# Side-chain substitutions in a minibinder

The target was methylated-DNA--[protein]-cysteine S-methyltransferase from a Chloroflexota bacterium.

Target sequence: MFYSSRIPNRRSAPVKHTLCETNLGWVAIGIDRGAICAATLPGTKEAARKAVLEWDAEEPAAPAEARPLVDLIRRAAEGKPVSVNGHVRITTGTPFQRAVWKALLAIPRGATVSYADIARRVGRPGAARAVGQAVGSNPVPLLIPCHRVLASGGGLGGFGGGLKMKRALLRQEGVAA

Starting minibinder: SIQAGYTPEERAIEREDAAERAKYKPYLRRRIRELEKKGDRESLRKAKRYEEDLAFLRRIDALFPDP

The two are predicted to dock like this:
């Protein structure tokens, strides 16, 4: 039995935003109290702007607040080492979702694990499908490294930005994909 | 730490999450000891996998310490 909560936390919305062009495309970064609480997968600038409207976070962050967060996102998109120390918040979602997202952060750059590995590590052996759903709901892709989770049979599994992007991220981190 | 600048409510969430991990770690330690006592090849393989899981939980605790 997994940590079921049927009532997700509705109030963890960013207050401010910044837009960031990366090597993989544009990212909207949702910010609250100096930390990232939401991000989009890389895409078009228009898609990034649309996400800001959906977050109701149209106030731009001041340059000094935005600069270190943009740097983290760009480094992650390039497959470089990042430290999320104090820059990412995981205080929304169900207890199960948070457990999965925190487990993702513990996967080292250059390593991969299976969905079943994550299920076992969050105390829910056999819940790989539910883990896949929680991985797909990742609020801060790139920094919470959902691309490092693979299917047990050696396939890539899923990825919200498409498998081409997942493969590119893994290759940039030194993983044969 | 990732928890810098957290509100009291956010710290309570971190305590809740840390408590769930804390319940699971003793279970894993006990299972490892039982499997090592059996000592056959399959049991030792399972014990090694559980050791990796325990090490992984410790990495999560380092990233998200109990406030």
């Amino acid at each position: 039995m997994f940590y079921s909560s049927r009532i997700p936390n509705r109030r963890s919305a960013p207050v401010k935003h910044t837009l960031c062009e990366t090597n993989l495309g544009w990212v909207a970064i949702g910010i609250d109290r100096g930390a990232i609480c939401a991000a989009t997968l890389p895409g078009t600038k228009e898609a990034a702007r649309k996400a800001v409207l959906e977050w109701d976070a149209e106030e731009p962050a001041a340059p000094a607040e935005a600069r270190p967060l943009v740097d983290l996102i760009r480094r992650a998109a390039e497959g470089k080492p990042v430290s999320v120390n104090g820059h990412v918040r995981i205080t929304t979602g169900t207890p199960f979702q948070r457990a999965v997202w925190k487990a993702l952060l513990a996967i080292p750059r250059g390593a991969t694990v299976s969905y079943a590995d994550i299920a076992r590590r969050v105390g829910r052996p056999g819940a790989a499908r539910a883990v896949g759903q929680a991985v797909g709901s990742n609020p801060v892709p790139l920094l919470i490294p959902c691309h490092r989770v693979l299917a047990s049979g050696g396939g890539l599994g899923g990825f919200g930005g498409g498998l081409k992007m997942k493969r590119a991220l893994l290759r940039q981190e030194g993983v044969a994909a | 730490s990732i928890q810098a600048g957290y509100t009291p409510e956010e710290r309570a969430i971190e305590r809740e999450d840390a408590a769930e991990r804390a319940k699971y770690k003793p279970y894993l330690r006990r299972r490892i000891r039982e499997l090592e006592k059996k000592g056959d090849r399959e049991s030792l393989r399972k014990a090694k996998r559980y050791e990796e899981d325990l090490a992984f939980l410790r990495r999560i605790d380092a990233l998200f310490p109990d406030p």

All structures and binding effects came from calculation rather than experiment.

## 1. p.Asp17Glu, p.Tyr24Gly, p.Lys37Ala

In binder helix 1, Asp17 formed salt bridges with target Arg98 and Lys102, while Lys37 had no stable partner. Tyr24 hydrogen-bonded to the target's Arg120 backbone and lay against Arg121 and Gly123.

Predicted affinity was far lower, and the starting design remained the current lead. No reliable binding mode emerged, perhaps because glycine removed the aromatic ring and loosened the helix.

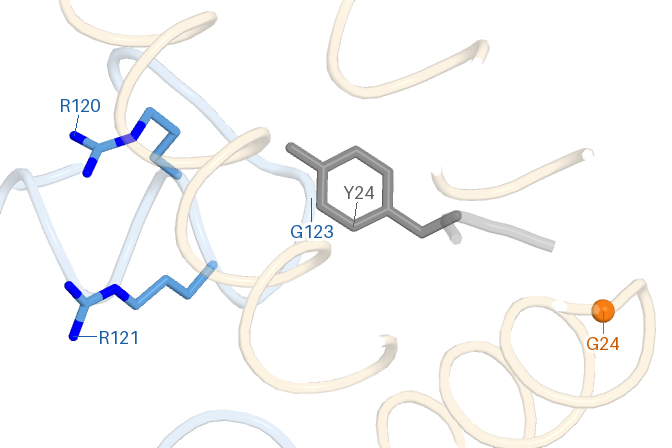
The p.Tyr24Gly site on the starting pose, with the old side chain gray, the new residue orange, and target Arg120, Arg121 and Gly123 blue. Throughout, dashed lines are the polar contacts of just the one model drawn; only those that persist from model to model count as bonds in the text.

## 2. p.Ile2Met, p.Asp17Glu, p.Pro65Ala

In the binder's loops, Ile2 grazed target Gly86 and Val88, and Pro65 made no lasting contact. Asp17 paired with target Arg98 and Lys102.

Computed binding went up, making this mutant the current lead. Met2 nestled against target Val84 and Val88, Glu17 kept both salt bridges while reaching target Ile7, and Ala65 stayed free. Longer side chains plausibly helped, although no substitution was tested alone.

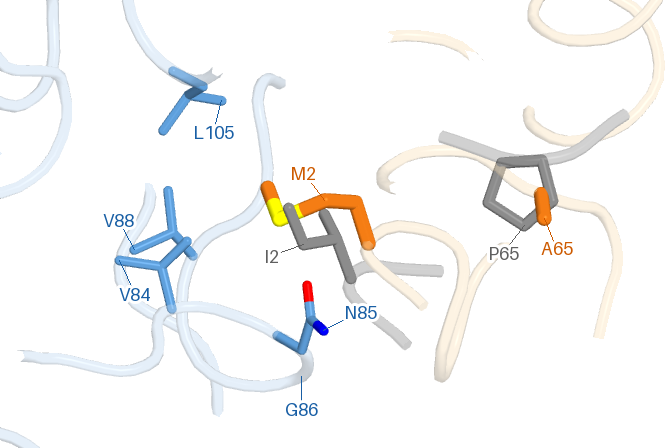
The p.Ile2Met and p.Pro65Ala sites, with target Val84, Val88 and Leu105.

## 3. p.Glu10Asp, p.Glu14Leu, p.Phe56Arg

Binder Glu10 formed salt bridges with target Arg10 and Arg33, as Glu14 did with target Lys102. In helix 2, Phe56 covered target Ala106, Ile107 and Arg121.

The calculation strongly disfavored this mutant. It docked differently, with Asp10 against target Ala127 and Arg129, Leu14 unpaired, and Arg56 near the like charge of target Arg6. Removing an acid and adding a base probably suited the original, positively charged site poorly.

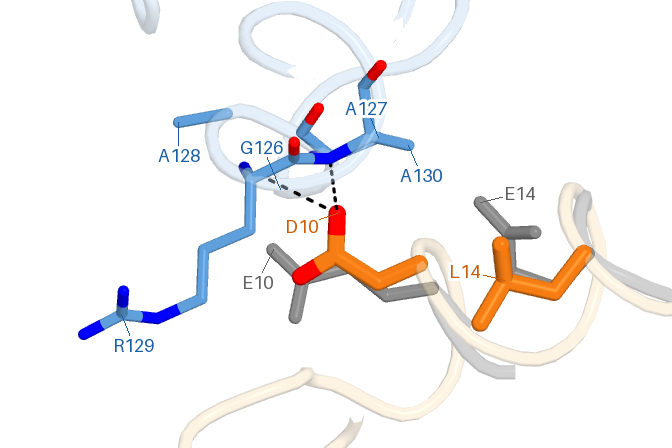
The p.Glu10Asp and p.Glu14Leu sites, with the lead overlaid on the mutant's pose and target Gly126 through Ala130 drawn.

## 4. p.Tyr24Ser, p.Ile60Phe, p.Phe64Lys

Binder Tyr24 met the target's Met1, Gly123 and Arg120 backbone. In helix 2, Ile60 rested on target Lys102 and Ala103, and Phe64 on target Lys102 and Leu105.

The mutant scored far below the current lead and could not be placed reliably. Two lost rings, crowding at position 60 and a positive charge near target Lys102 could each have contributed.

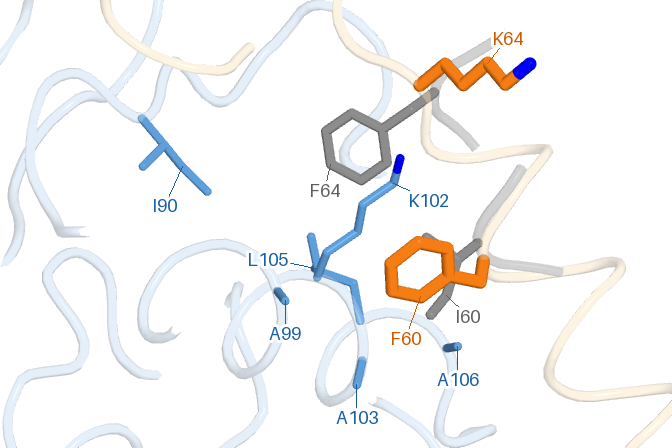
The p.Ile60Phe and p.Phe64Lys sites, with target Lys102, Ala103 and Leu105.

## 5. p.Met2Ala, p.Tyr6Trp, p.Glu17Asp

In the binder's N-terminal loop, Met2 touched target Val84 and Val88, and Tyr6 lay against target Arg89. Glu17 engaged target Ile7, Arg98 and Lys102.

Predicted affinity was lower. Trp6 added contact with target Thr91, but Ala2 only skimmed the surface, and Asp17 kept its salt bridges while losing target Ile7. This was consistent with reach mattering at positions 2 and 17.

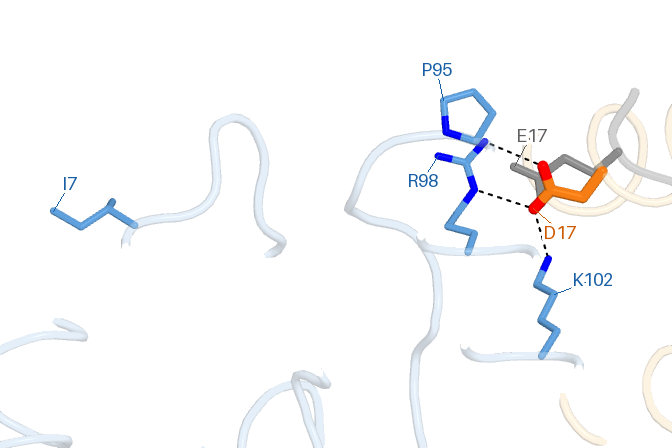
The p.Glu17Asp site, with target Ile7, Arg98 and Lys102.

## 6. p.Met2Arg, p.Arg49His, p.Ile60Val

Binder Met2 lay on target Val84 and Val88. In helix 2, Arg49 pressed against the similarly charged target Arg120, and Ile60 against target Lys102 and Ala103.

Computed binding went down sharply. Arg2 found no stable partner, His49 and Val60 made only glancing contact, and Phe56 lost target Ile107. Lost hydrophobic packing apparently outweighed any relief of charge repulsion.

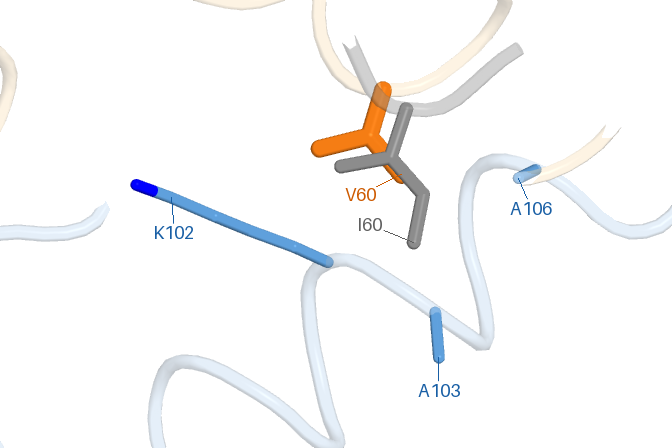
The p.Ile60Val site, with target Lys102, Ala103 and Ala106.

## 7. p.Met2Asp, p.Ile13Ala, p.Glu17Phe

Binder Met2 covered the two target valines. In helix 1, Ile13 touched target Pro8 and Arg10, and Glu17 bridged target Arg98 and Lys102.

This combination was heavily disfavored by the calculation, and its placement was uncertain. Aspartate was probably a poor match for the valines, alanine offered less packing surface, and phenylalanine could not form salt bridges.

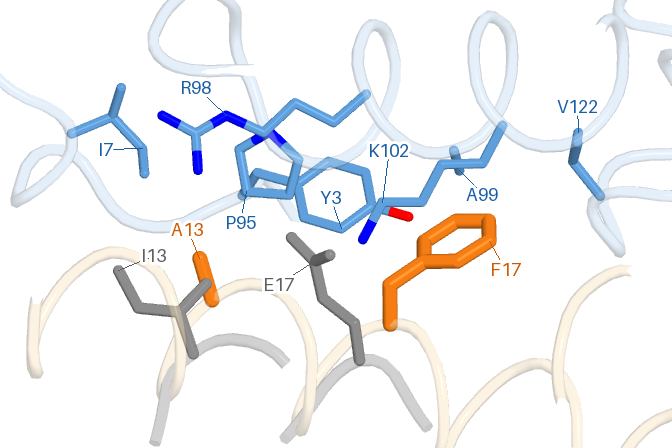
The p.Glu17Phe and p.Ile13Ala sites, with target Ile7, Arg98 and Lys102.

## 8. p.Gln3Leu, p.Pro26Ala, p.Lys37Ala

Neither Gln3 in the binder's N-terminal loop nor Pro26 and Lys37 in helix 1 touched the target consistently.

The mutant scored above the current lead and replaced it. The new residues also lacked stable partners, so their contacts did not explain the gain. Elsewhere, Met2 reached target Leu105, Tyr6 hydrogen-bonded to the target's Ile90 backbone, and Glu10 traded a salt bridge with target Arg10 for one with Arg89. Replacing proline may have steadied the helix.

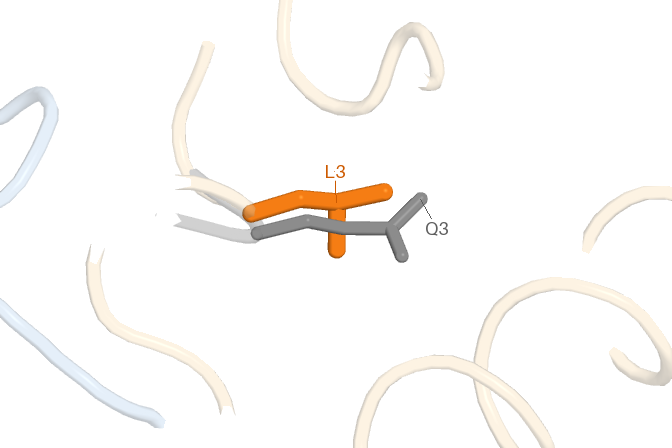
The p.Gln3Leu site, with no target residue near enough to draw.

## 9. p.Ala4Tyr, p.Phe56Ile, p.Ile60Ala

Binder loop residue Ala4 brushed target Gly86. Phe56 spanned target Ala103, Ala106, Ile107 and Arg121, while Ile60 met target Lys102 and Ala103.

Predicted affinity fell far below that of the new lead, and no dependable pose was found. Shrinking two neighboring hydrophobic side chains probably left this patch underfilled, though the bulky Tyr4 may also have interfered.

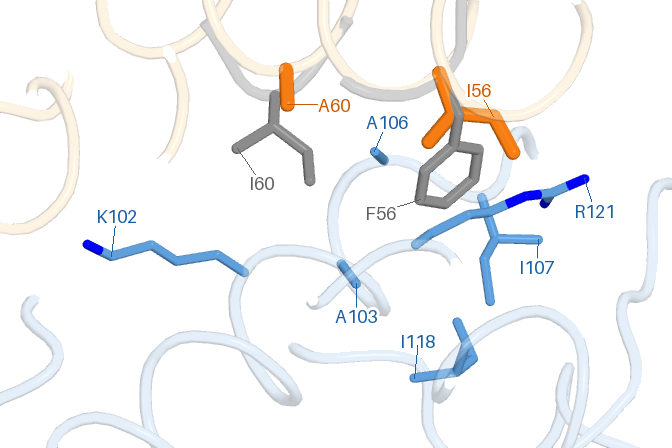
The p.Phe56Ile and p.Ile60Ala sites on the lead's pose, with target Ala103, Ala106, Ile107 and Arg121.

## 10. p.Glu10Asn, p.Glu16Thr, p.Tyr24Leu

Along binder helix 1, Glu10 paired with target Arg33 and Arg89, Glu16 touched target Ile7, and Tyr24 met the target's Phe2, Gly123 and Arg120 backbone.

Computed binding dropped steeply, and the binder shifted. Asn10 hydrogen-bonded to target Arg98, Thr16 lost contact, and Leu24 lay on target Arg121 and Gly123 without a hydrogen bond. The new contacts seemingly could not replace the lost salt bridges and tyrosine hydroxyl.

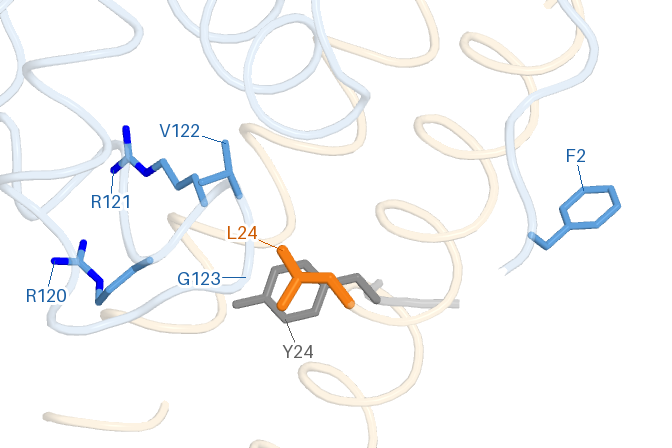
The p.Tyr24Leu site, with target Phe2, Arg120, Arg121 and Gly123.

## 11. p.Thr7Trp, p.Glu14Asn, p.Glu20Ser

Binder loop residue Thr7 grazed target Arg33 and Arg89. In helix 1, Glu14 formed salt bridges with target Arg10 and Lys102, and Glu20 skimmed the target's N-terminus.

The mutant scored below the current lead. Trp7 leaned on target Arg33, Ser20 had no partner, and Asn14 made only a hydrogen bond to target Lys102. Weaker charge pairing was a likely cause.

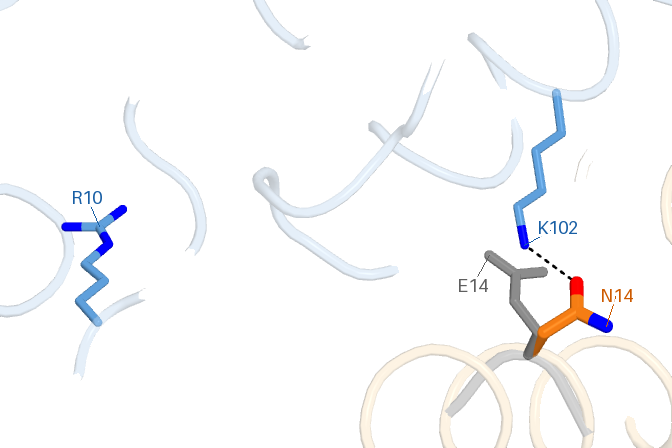
The p.Glu14Asn site, with target Arg10 and Lys102.

## 12. p.Glu17Asp, p.Glu20His, p.Phe64Arg

Binder Glu17 engaged target Ile7, Arg98 and Lys102, Glu20 brushed the target's N-terminus, and Phe64 rested on target Lys102 and Leu105.

Predicted affinity was much lower, with no well-defined binding mode. As in mutant 4, a cation replacing Phe64 may have sacrificed packing and repelled target Lys102, although its effect was not isolated.

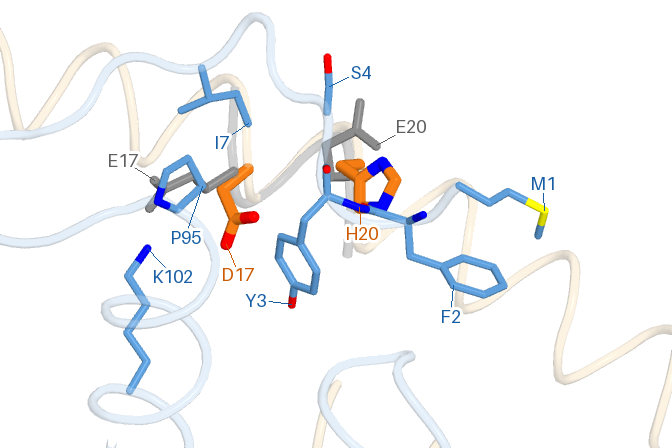
The p.Glu17Asp and p.Glu20His sites on the lead's pose, with target Phe2, Ile7 and Lys102.

## 13. p.Glu10Leu, p.Phe56Met, p.Leu63His

Binder Glu10 bridged target Arg33 and Arg89. In helix 2, Phe56 covered the patch around target Ala106, and Leu63 touched target Leu105 and Ala106.

The calculation strongly disfavored the mutant. In a shifted pose, Leu10 merely grazed target Thr91, Met56 lost target Ala103, and His63 hydrogen-bonded to the target's Leu105 backbone but lost Ala106. Missing salt bridges and thinner packing could both have mattered.

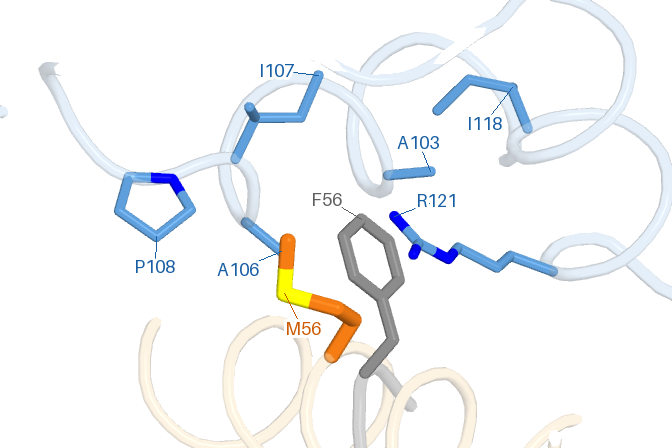
The p.Phe56Met site, with target Ala103, Ala106, Ile107 and Arg121.

## 14. p.Glu10Asp, p.Tyr24Trp, p.Arg59Gln

Binder Glu10 paired with target Arg33 and Arg89. Tyr24 and the helix 2 residue Arg59 hydrogen-bonded to the target backbone at Arg120 and Ala106, respectively.

Computed binding went far down. The binder moved, and none of the new residues held a stable contact. Even fairly conservative exchanges may have spoiled the reach and geometry of these polar interactions.

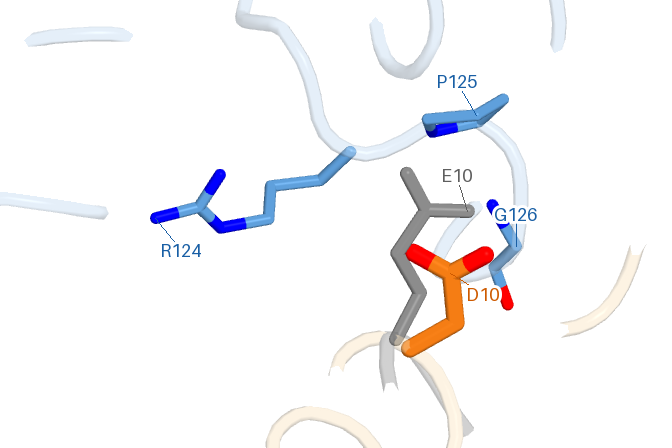
The p.Glu10Asp site, with the lead overlaid on the mutant's pose and target Arg124, Pro125 and Gly126 drawn.

## 15. p.Ser1Ala, p.Tyr6Phe, p.Tyr24Gln

Binder Ser1 brushed target Asn85 and Gly86. Tyr6 engaged the target's Arg89 and Ile90 backbone, and Tyr24 its Phe2, Gly123 and Arg120 backbone.

The mutant scored far below the current lead. Ala1 behaved like serine. Phe6 kept its packing but lost the hydrogen bond, whereas Gln24 did the reverse, suggesting that one or both positions needed a ring and a hydroxyl together.

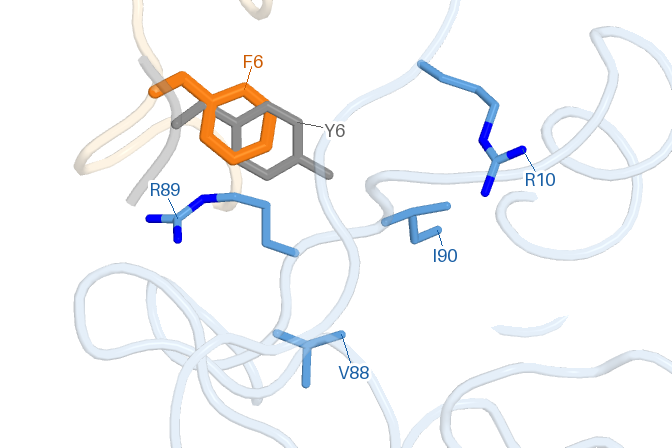
The p.Tyr6Phe site, with target Val88, Arg89 and Ile90.

## What the predictions favored

Mutant 8 was best overall, with far higher predicted affinity than the start. It carried p.Ile2Met, p.Gln3Leu, p.Asp17Glu, p.Pro26Ala, p.Lys37Ala and p.Pro65Ala, and its interface was modelled with confidence.

Final minibinder: SMLAGYTPEERAIEREEAAERAKYKAYLRRRIRELEAKGDRESLRKAKRYEEDLAFLRRIDALFADP

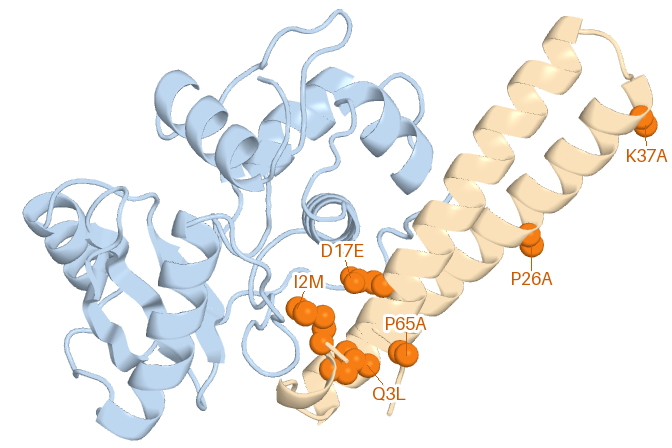
The final complex, with the target pale blue, the binder pale orange and the substituted side chains as orange spheres.

Because substitutions came in groups, preferences at single positions remained inferences. The predictions favored glutamates at binder positions 10, 14 and 17, facing target Arg10, Arg33, Arg89, Arg98 and Lys102. Binder Asp53 paired with target Arg120 and Arg121 but was never varied.

They also favored a hydrophobic face on binder helix 2, formed by Phe56, Ile60, Leu63 and Phe64, over target Lys102 through Ile107. Around it, the preferred binder had a long nonpolar side chain at position 2, tyrosines at 6 and 24 that combined packing with hydrogen bonds to the target backbone, and alanine instead of proline at 26. The calculation disfavored mutants that shortened or neutralized the interface glutamates, replaced either tyrosine, or put small or charged residues at the hydrophobic positions.